The target was an RNA-binding S4 domain-containing protein from Bacillota. Its site combined a strand near the N-terminus, the following loop, part of a helix and a second loop. The binder was a nanobody (VHH). All structures and changes in binding came from prediction, not from measurement.

Target sequence: MKITIRPPFIKLDALLKFAGAAETGGQAKELVAAGKVTVNGEICTMRGKKIFPGDVVTAGDSEIEVV

Starting nanobody: EVQLVESGGGLVQAGGSLRLFCAASGFTVGNYLIAWLRQAPGKRREWVADIETDGKTDYADSVKDRFTISRDNAKNTVSLQMNSLKPEDTAIYFCARLDYASFSSSDNTIYGKVYWGQGTQVTVSS

Predicted complex (target, then binder):
Amino acid sequence: MKITIRPPFIKLDALLKFAGAAETGGQAKELVAAGKVTVNGEICTMRGKKIFPGDVVTAGDSEIEVV
Amino acid sequence: EVQLVESGGGLVQAGGSLRLFCAASGFTVGNYLIAWLRQAPGKRREWVADIETDGKTDYADSVKDRFTISRDNAKNTVSLQMNSLKPEDTAIYFCARLDYASFSSSDNTIYGKVYWGQGTQVTVSS
Repeated sequence: MKITIRPPFIKLDALLKFAGAAETGGQAKELVAAGKVTVNGEICTMRGKKIFPGDVVTAGDSEIEVV
Repeated sequence: EVQLVESGGGLVQAGGSLRLFCAASGFTVGNYLIAWLRQAPGKRREWVADIETDGKTDYADSVKDRFTISRDNAKNTVSLQMNSLKPEDTAIYFCARLDYASFSSSDNTIYGKVYWGQGTQVTVSS
């Protein structure tokens, strides 16, 4: 899916919640901590990782292109 | 009224130093995430550094170990010390307060409340 962001960045856990890959911030935190999330093809365990336009995030079966 | 005003920009030779200031009014800088971003001609605005309410700092890889963000709660300012400047650092520098984000399913867009200053020009000559 493609998500537009108007702010200059968004944190990974917020992105996962808004994109519907997690229903709550707690679920987003658990997905990230379990190593089930990638940022630009690399596993990311930092739920506060800044995501910028142009980044691609995967979580489970979901792929999120940020623009 | 929330306002951010940048100052301290100018012309500096490569290898030199410059200190930018962001003066806030209408709010207390210690209660918000304050960021520095920059925009070079023909390029998109890029994140440079930020400071969180607890004082934790973060930097873009391109400026790490050369730039230092700090906060003066008594003067209600955030500053950016820029050392070892390179021509690639030439840009308009903005400070910003990022408040919150929300999602709209109608246009699949994350919105956020961002307060921007007018910017201050930094020019690094070789």

Residues were numbered sequentially along each chain, not by an antibody scheme. In the starting model, the nanobody's CDR3 ran alongside target residues K2 to R6 and reached the helix at F18. CDR2 paired acidic side chains with target K11 and K50, while framework residues covered target P8, F9 and F52.

## Candidate 1

With E52D + L98I + A101P in place, predicted binding fell below that of the starting design. Binder E52 had formed a salt bridge with target K11, L98 had rested on target P8 and F9, and A101 on target F18. The shorter aspartate may have reached K11 less easily, but the variant gave no reliable pose to show this. The starting design was kept.

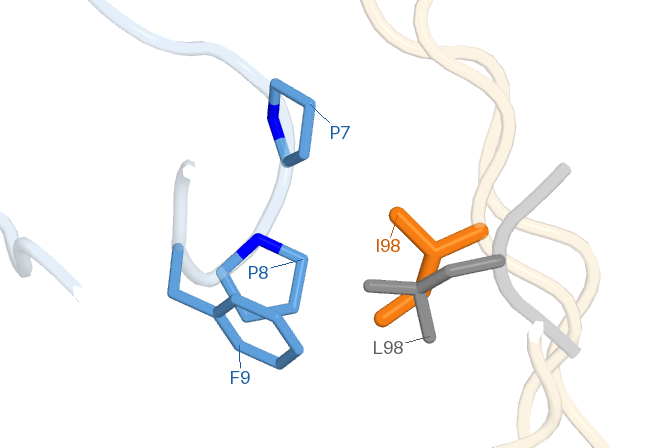
L98I beside target P7, P8 and F9, with the old side chain gray, the new one orange and target residues blue. The close-ups each come from a single predicted structure, whose polar contacts are dashed; the text follows the consensus of the predictions, so the two can differ.

## Candidate 2

Next came D58I + T109S + G112R, which was predicted to worsen binding greatly. Isoleucine removed the charge that binder D58 had paired with target K50, and serine lacked the methyl group of T109, which had lain against target T4 and R6. Arginine added bulk where G112 had grazed target P7. Without a dependable model of the complex, these possible costs could not be separated.

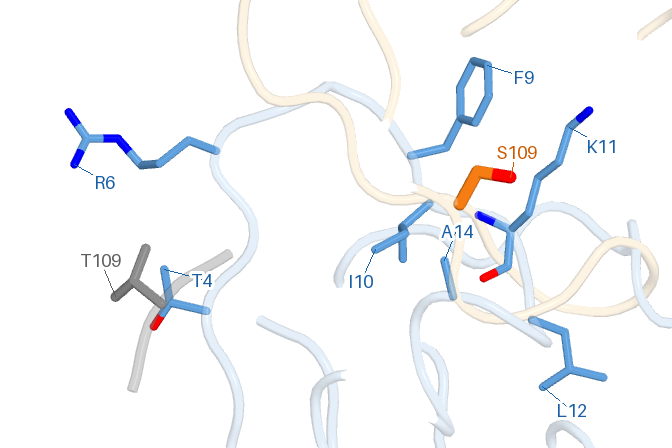
T109S laid onto the earlier design's pose, with target residues including T4 and R6.

## Candidate 3

The T53S + A101G variant seemed, by prediction, to bind less strongly than the starting design. Binder T53 had made no lasting contact, whereas A101 had touched target F18. Glycine removed that small nonpolar side chain and may have loosened CDR3, although the variant's placement was too uncertain to confirm this.

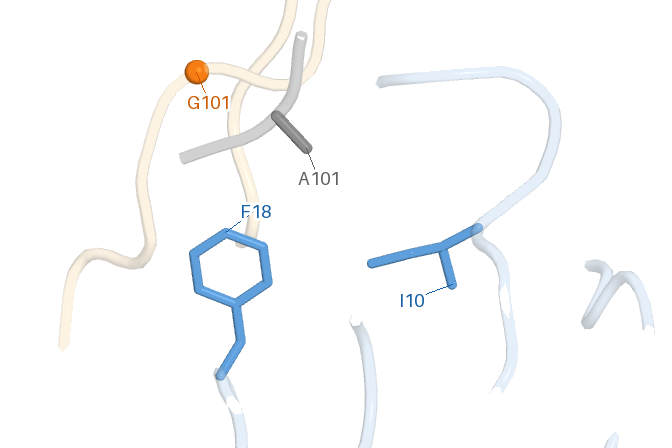
A101G with target I10 and F18.

## Candidate 4

The A101P + S102T variant probably bound far better than the starting design, according to the prediction. Binder P101 kept alanine's contact with target F18 and also reached target I10, while T102, like serine, only brushed F18. The proline ring plausibly filled more of this hydrophobic patch and stiffened the loop, though neither substitution was tested alone. Both were carried forward in the best design so far.

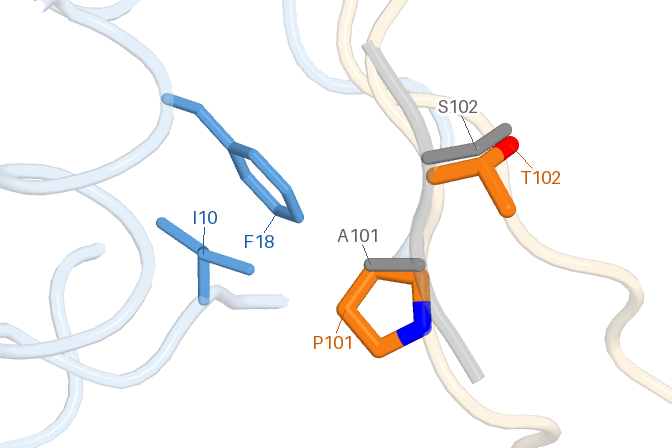
A101P + S102T with target I10 and F18.

## Candidate 5

With T109I + I110P in place, predicted binding fell sharply relative to the best design so far. Binder I110 had nestled among target I3, I5, I10 and F18 and made backbone hydrogen bonds with target T4 and R6. Proline, which has no amide hydrogen to donate, kept only the F18 contact, and I109 lost threonine's hold on T4 and R6.

The pose shifted, bringing binder Y100 onto target F9 and binder F103 onto target D13. Binder P101, F103 and N108 lost their links to target I10, F18 and T4, respectively. Broken strand pairing was a likely cause.

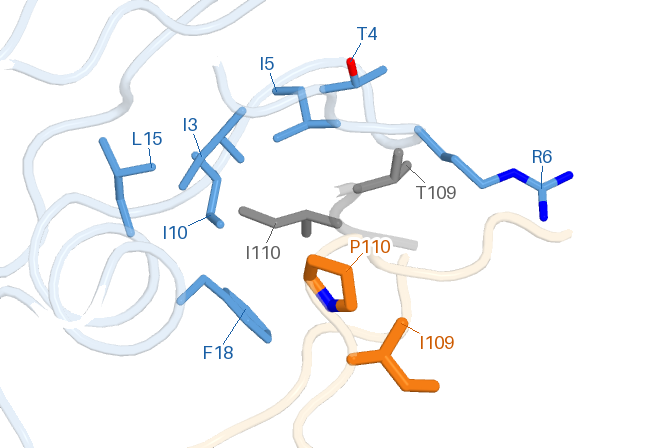
T109I + I110P with target residues including I3, T4, I5, R6, I10 and F18.

## Candidate 6

Next came L98F + G112R, which was computed to weaken binding severely. Both substitutions enlarged binder residues facing the target loop, where L98 had met P8 and F9 and G112 had skimmed P7. Crowding was a reasonable explanation, but no trustworthy pose emerged.

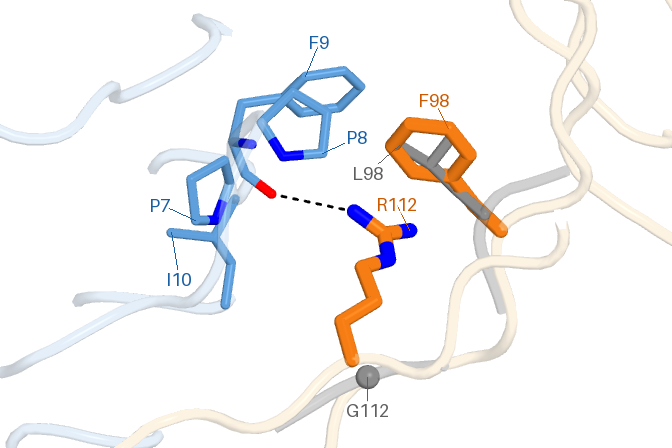
L98F + G112R with target P7, P8, F9 and I10.

## Candidate 7

The L98I + N108Q + G112A variant appeared in the prediction to bind far less strongly than the best design so far. Binder I98 still met target P8 and F9, Q108 kept the backbone bond to target T4, and A112 settled on target P7. Elsewhere, binder Y100 gained contacts with target P7 and F9, including a hydrogen bond to the F9 backbone. However, binder P101 lost target I10 and F18, and binder F103 also lost F18, which may have outweighed the gains.

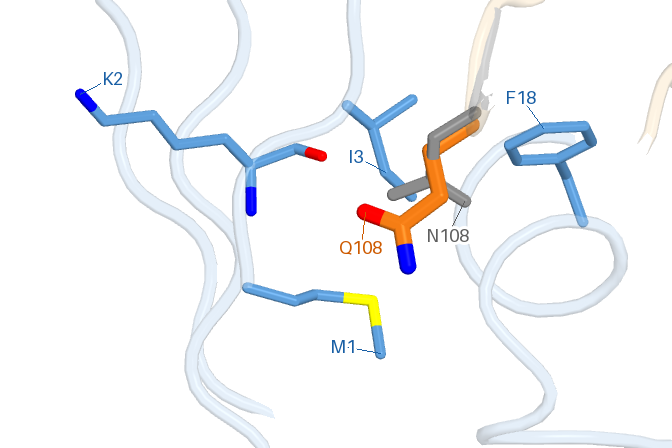
N108Q with target M1, K2, I3 and F18.

## Candidate 8

The K56T + N108Q + G112A variant probably bound far worse, as modelled. Neither lysine nor threonine at binder position 56 engaged the target steadily. Q108 preserved the backbone bond to target T4, and A112 made fuller contact with target P7 than glycine had. These contacts did not explain the loss.

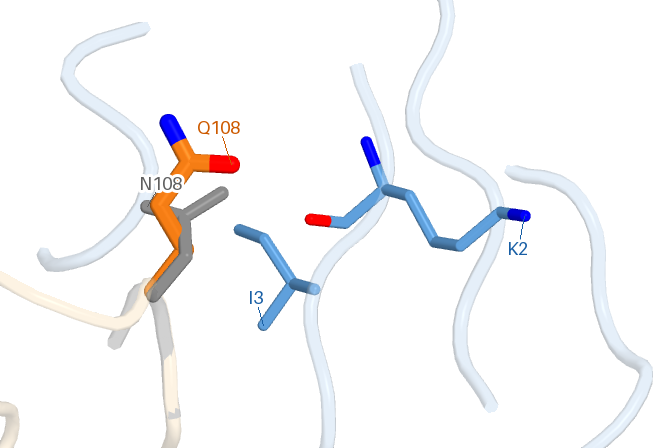
N108Q with target K2 and I3.

## Candidate 9

With L98I + D107T in place, computed binding dropped steeply. Binder I98 retained leucine's contacts with target P8 and F9, and position 107 had no stable partner before or after. Binder P101, however, lost contact with target F18. As in candidate 7, this suggested an indirect disturbance of CDR3 at the helix.

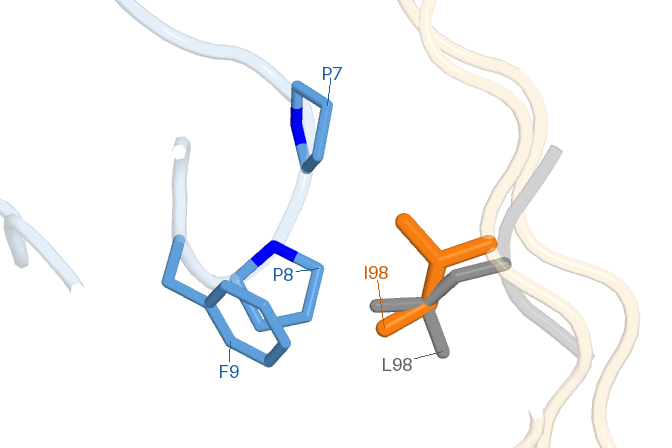
L98I with target P7, P8 and F9.

## Candidate 10

Next came S105P + D107T + N108Q, which was predicted to leave binding about level. Binder positions 105 and 107 made no persistent contact in either form. Q108 bonded to target T4 through its backbone, as asparagine had, so the side chain may have mattered little. The substitutions were not carried forward.

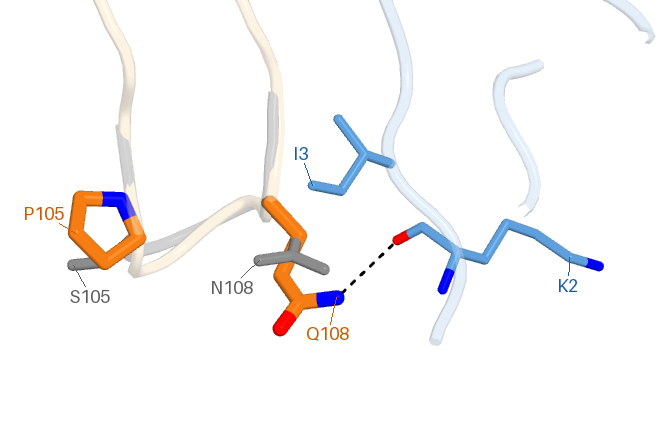
S105P + N108Q with target K2 and I3.

## Candidate 11

The D50W + F103M variant seemed, by computation, to bind much less strongly than the best design so far. Tryptophan put a large neutral ring where binder D50 had formed a salt bridge with target K50. Flexible methionine replaced the F103 ring that had lain on target I3 and F18. Either could have been costly, and the complex could not be modelled with confidence.

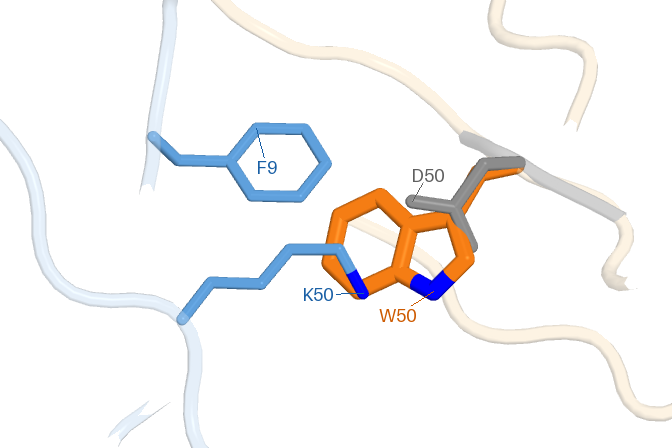
D50W laid onto the earlier design's pose, with target F9 and K50.

## Candidate 12

The D50W + T102V variant was expected to bind far worse. Binder T102 had only grazed target F18, and valine is similar in shape, whereas tryptophan again removed a charged partner of target K50. No reliable pose was found. The two results cast suspicion on D50W, although it was never tested alone.

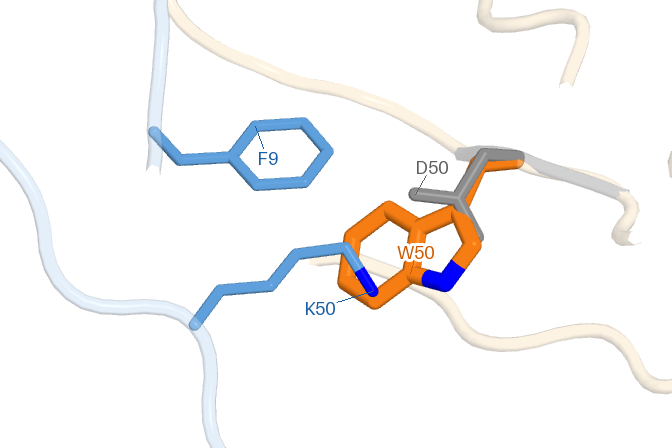
D50W near target F9 and K50, superimposed on the earlier design's pose.

## Candidate 13

With F103Y + I110P in place, predicted binding fell heavily. Tyrosine added a polar hydroxyl where binder F103 had met nonpolar target I3 and F18. Proline again removed the branched side chain and backbone donor with which I110 had gripped the target strand. The new pose was uncertain, but the outcome agreed with candidate 5.

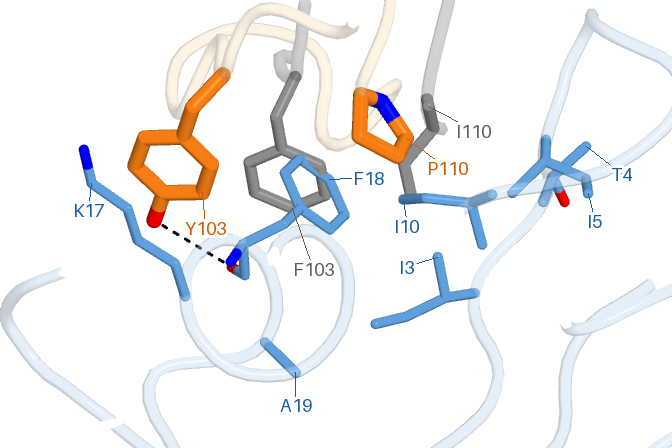
F103Y + I110P with target residues including I3, T4, I5, I10 and F18.

## Candidate 14

Next came L33R + I110W + G112M, which was predicted to impair binding greatly. Arginine introduced a charge where L33, in the binder's CDR1, had rested on target F9. Tryptophan may have overfilled the hydrophobic space occupied by I110, and methionine at 112 may have crowded target P7. No dependable structure was available to distinguish these effects.

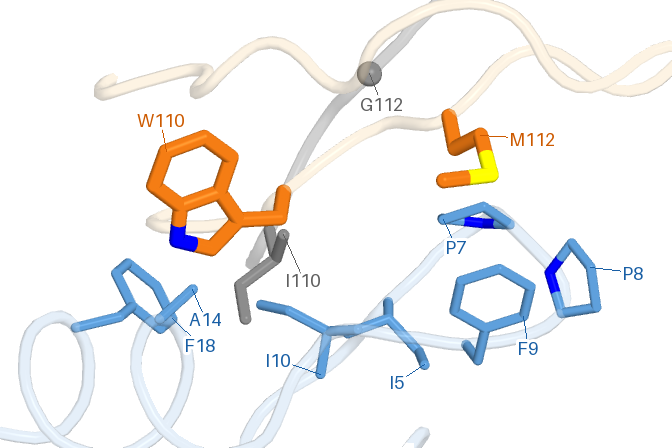
I110W + G112M with target residues including I5, P7, I10 and F18.

## Candidate 15

The D50E + L98P + F103G variant appeared, by prediction, to bind far less strongly than the best design so far. Glutamate kept the charge facing target K50 but lengthened the side chain. Proline and glycine removed much of the binder surface that had covered target P8 and F9, and I3 and F18, respectively. Lost hydrophobic contact was a plausible cause, though the variant could not be placed reliably.

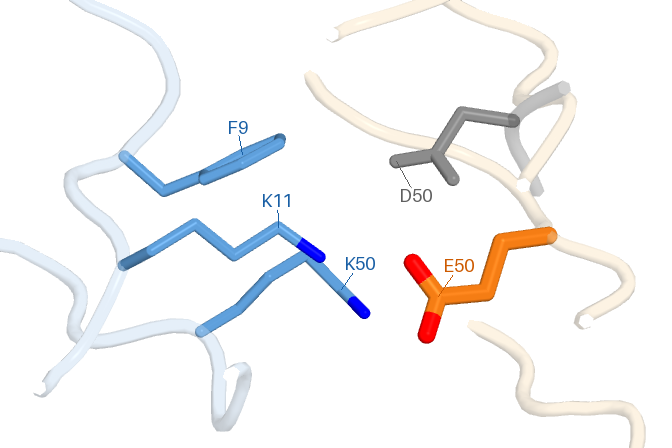
D50E with target F9, K11 and K50.

## Candidate 16

The L98I + Y100E + G112A variant probably bound better, according to the prediction. Binder I98 maintained the contacts with target P8 and F9, and A112 set a methyl group against target P7, which glycine had scarcely reached. Y100 had brushed target K17, whereas E100 had no steady partner.

L98I and G112A had both appeared in much poorer candidates, so their value seemed to depend on context. Glutamate may have offered long-range attraction to target lysines, or disfavored the arrangement Y100 adopted in candidate 7, but the contacts established neither. All three substitutions were carried forward in the best design so far.

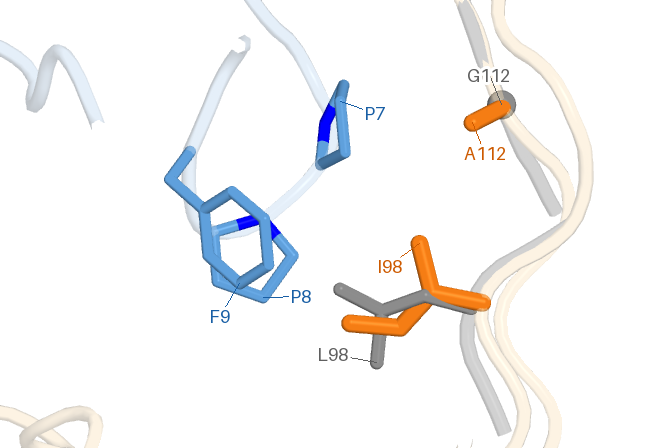
L98I + G112A with target P7, P8 and F9.

## Candidate 17

With I98M + Y111E + A112D in place, predicted binding fell far below that of candidate 16. Binder M98 still covered target P8 and F9, and E111 replaced tyrosine's packing against target R6 with a salt bridge. D112 touched target R6 as well as P7, and binder I110 also reached P7. However, binder P101 lost target F18, and N108 lost its hydrogen bond to the backbone of target K2. Those losses, and the cost of partly burying two acids, may have outweighed the new charge pair.

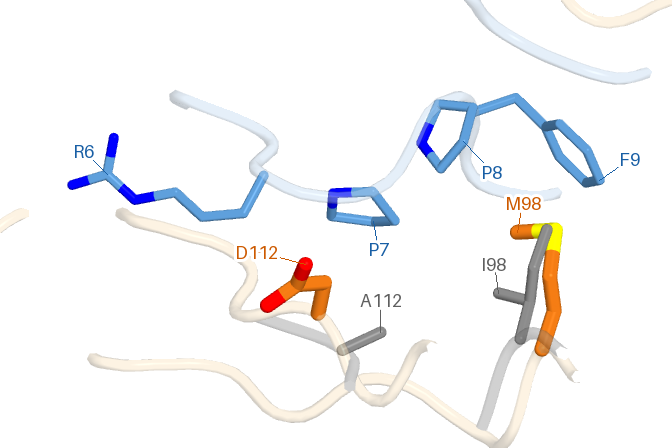
I98M + A112D with target R6, P7, P8 and F9.

## Candidate 18

Next came F103L + Y111R, which was computed to worsen binding. Binder L103 kept phenylalanine's contact with target F18 but no longer reached target I3. R111 placed a positive charge near target R6, where tyrosine had packed. Reduced coverage and charge repulsion could both have contributed, and neither substitution was kept.

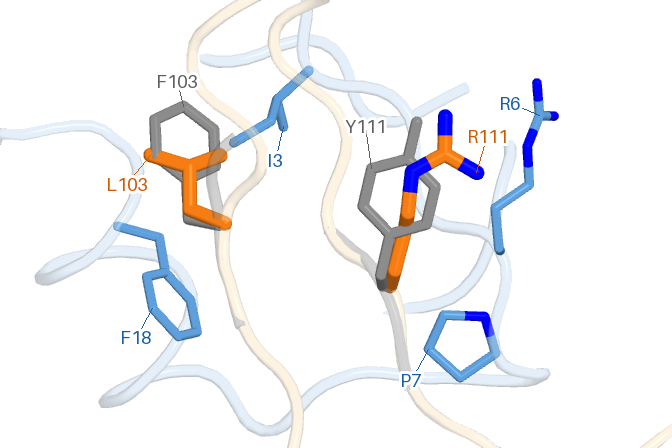
F103L + Y111R with target I3, R6, P7 and F18.

## The resulting design

Candidate 16 was the best overall, differing from the start by L98I + Y100E + A101P + S102T + G112A. It was predicted to bind far better than the starting nanobody, and its interface was modelled with confidence.

Final nanobody: EVQLVESGGGLVQAGGSLRLFCAASGFTVGNYLIAWLRQAPGKRREWVADIETDGKTDYADSVKDRFTISRDNAKNTVSLQMNSLKPEDTAIYFCARIDEPTFSSSDNTIYAKVYWGQGTQVTVSS

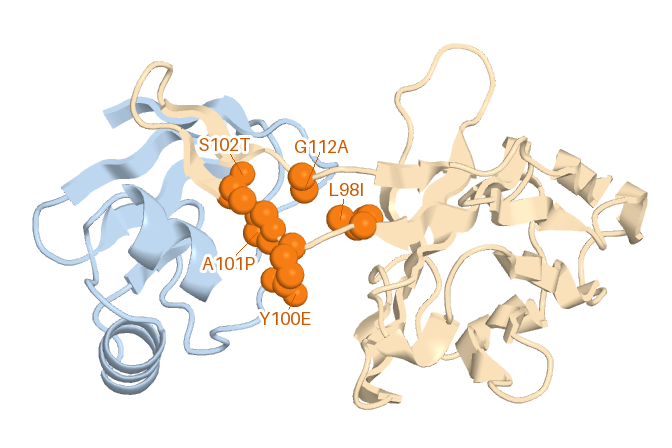
The whole final complex, with the target pale blue, the binder pale orange and side chains that differ from the start as orange spheres.

## What the predictions favored

The predictions favored a CDR3 that paired with the target strand through the backbones of binder N108 and I110 while covering the hydrophobic patch at target I3, I5, I10 and F18. The preferred binder side chains there were isoleucine at 110, phenylalanine at 103 and proline at 101, the last introduced together with T102. Every modelled pose that lost an F18 contact came with much weaker predicted binding.

Along the target loop from R6 to F9, the favored binder had an aliphatic residue at 98, threonine at 109, tyrosine at 111 and a small residue at 112. I98 and A112 were part of an improvement only alongside E100. Binder L37, W47, V114 and W116 supplied further nonpolar contact but were never varied. Acidic binder D50 and D58 faced target K50, and E52 faced target K11.

Because substitutions always came in groups, the features to avoid were inferred from combinations. In the binder, they were proline or tryptophan at 110, bulky or charged residues at 112, a charge at 111, replacement of F103, and changes to the three CDR2 acids that formed salt bridges.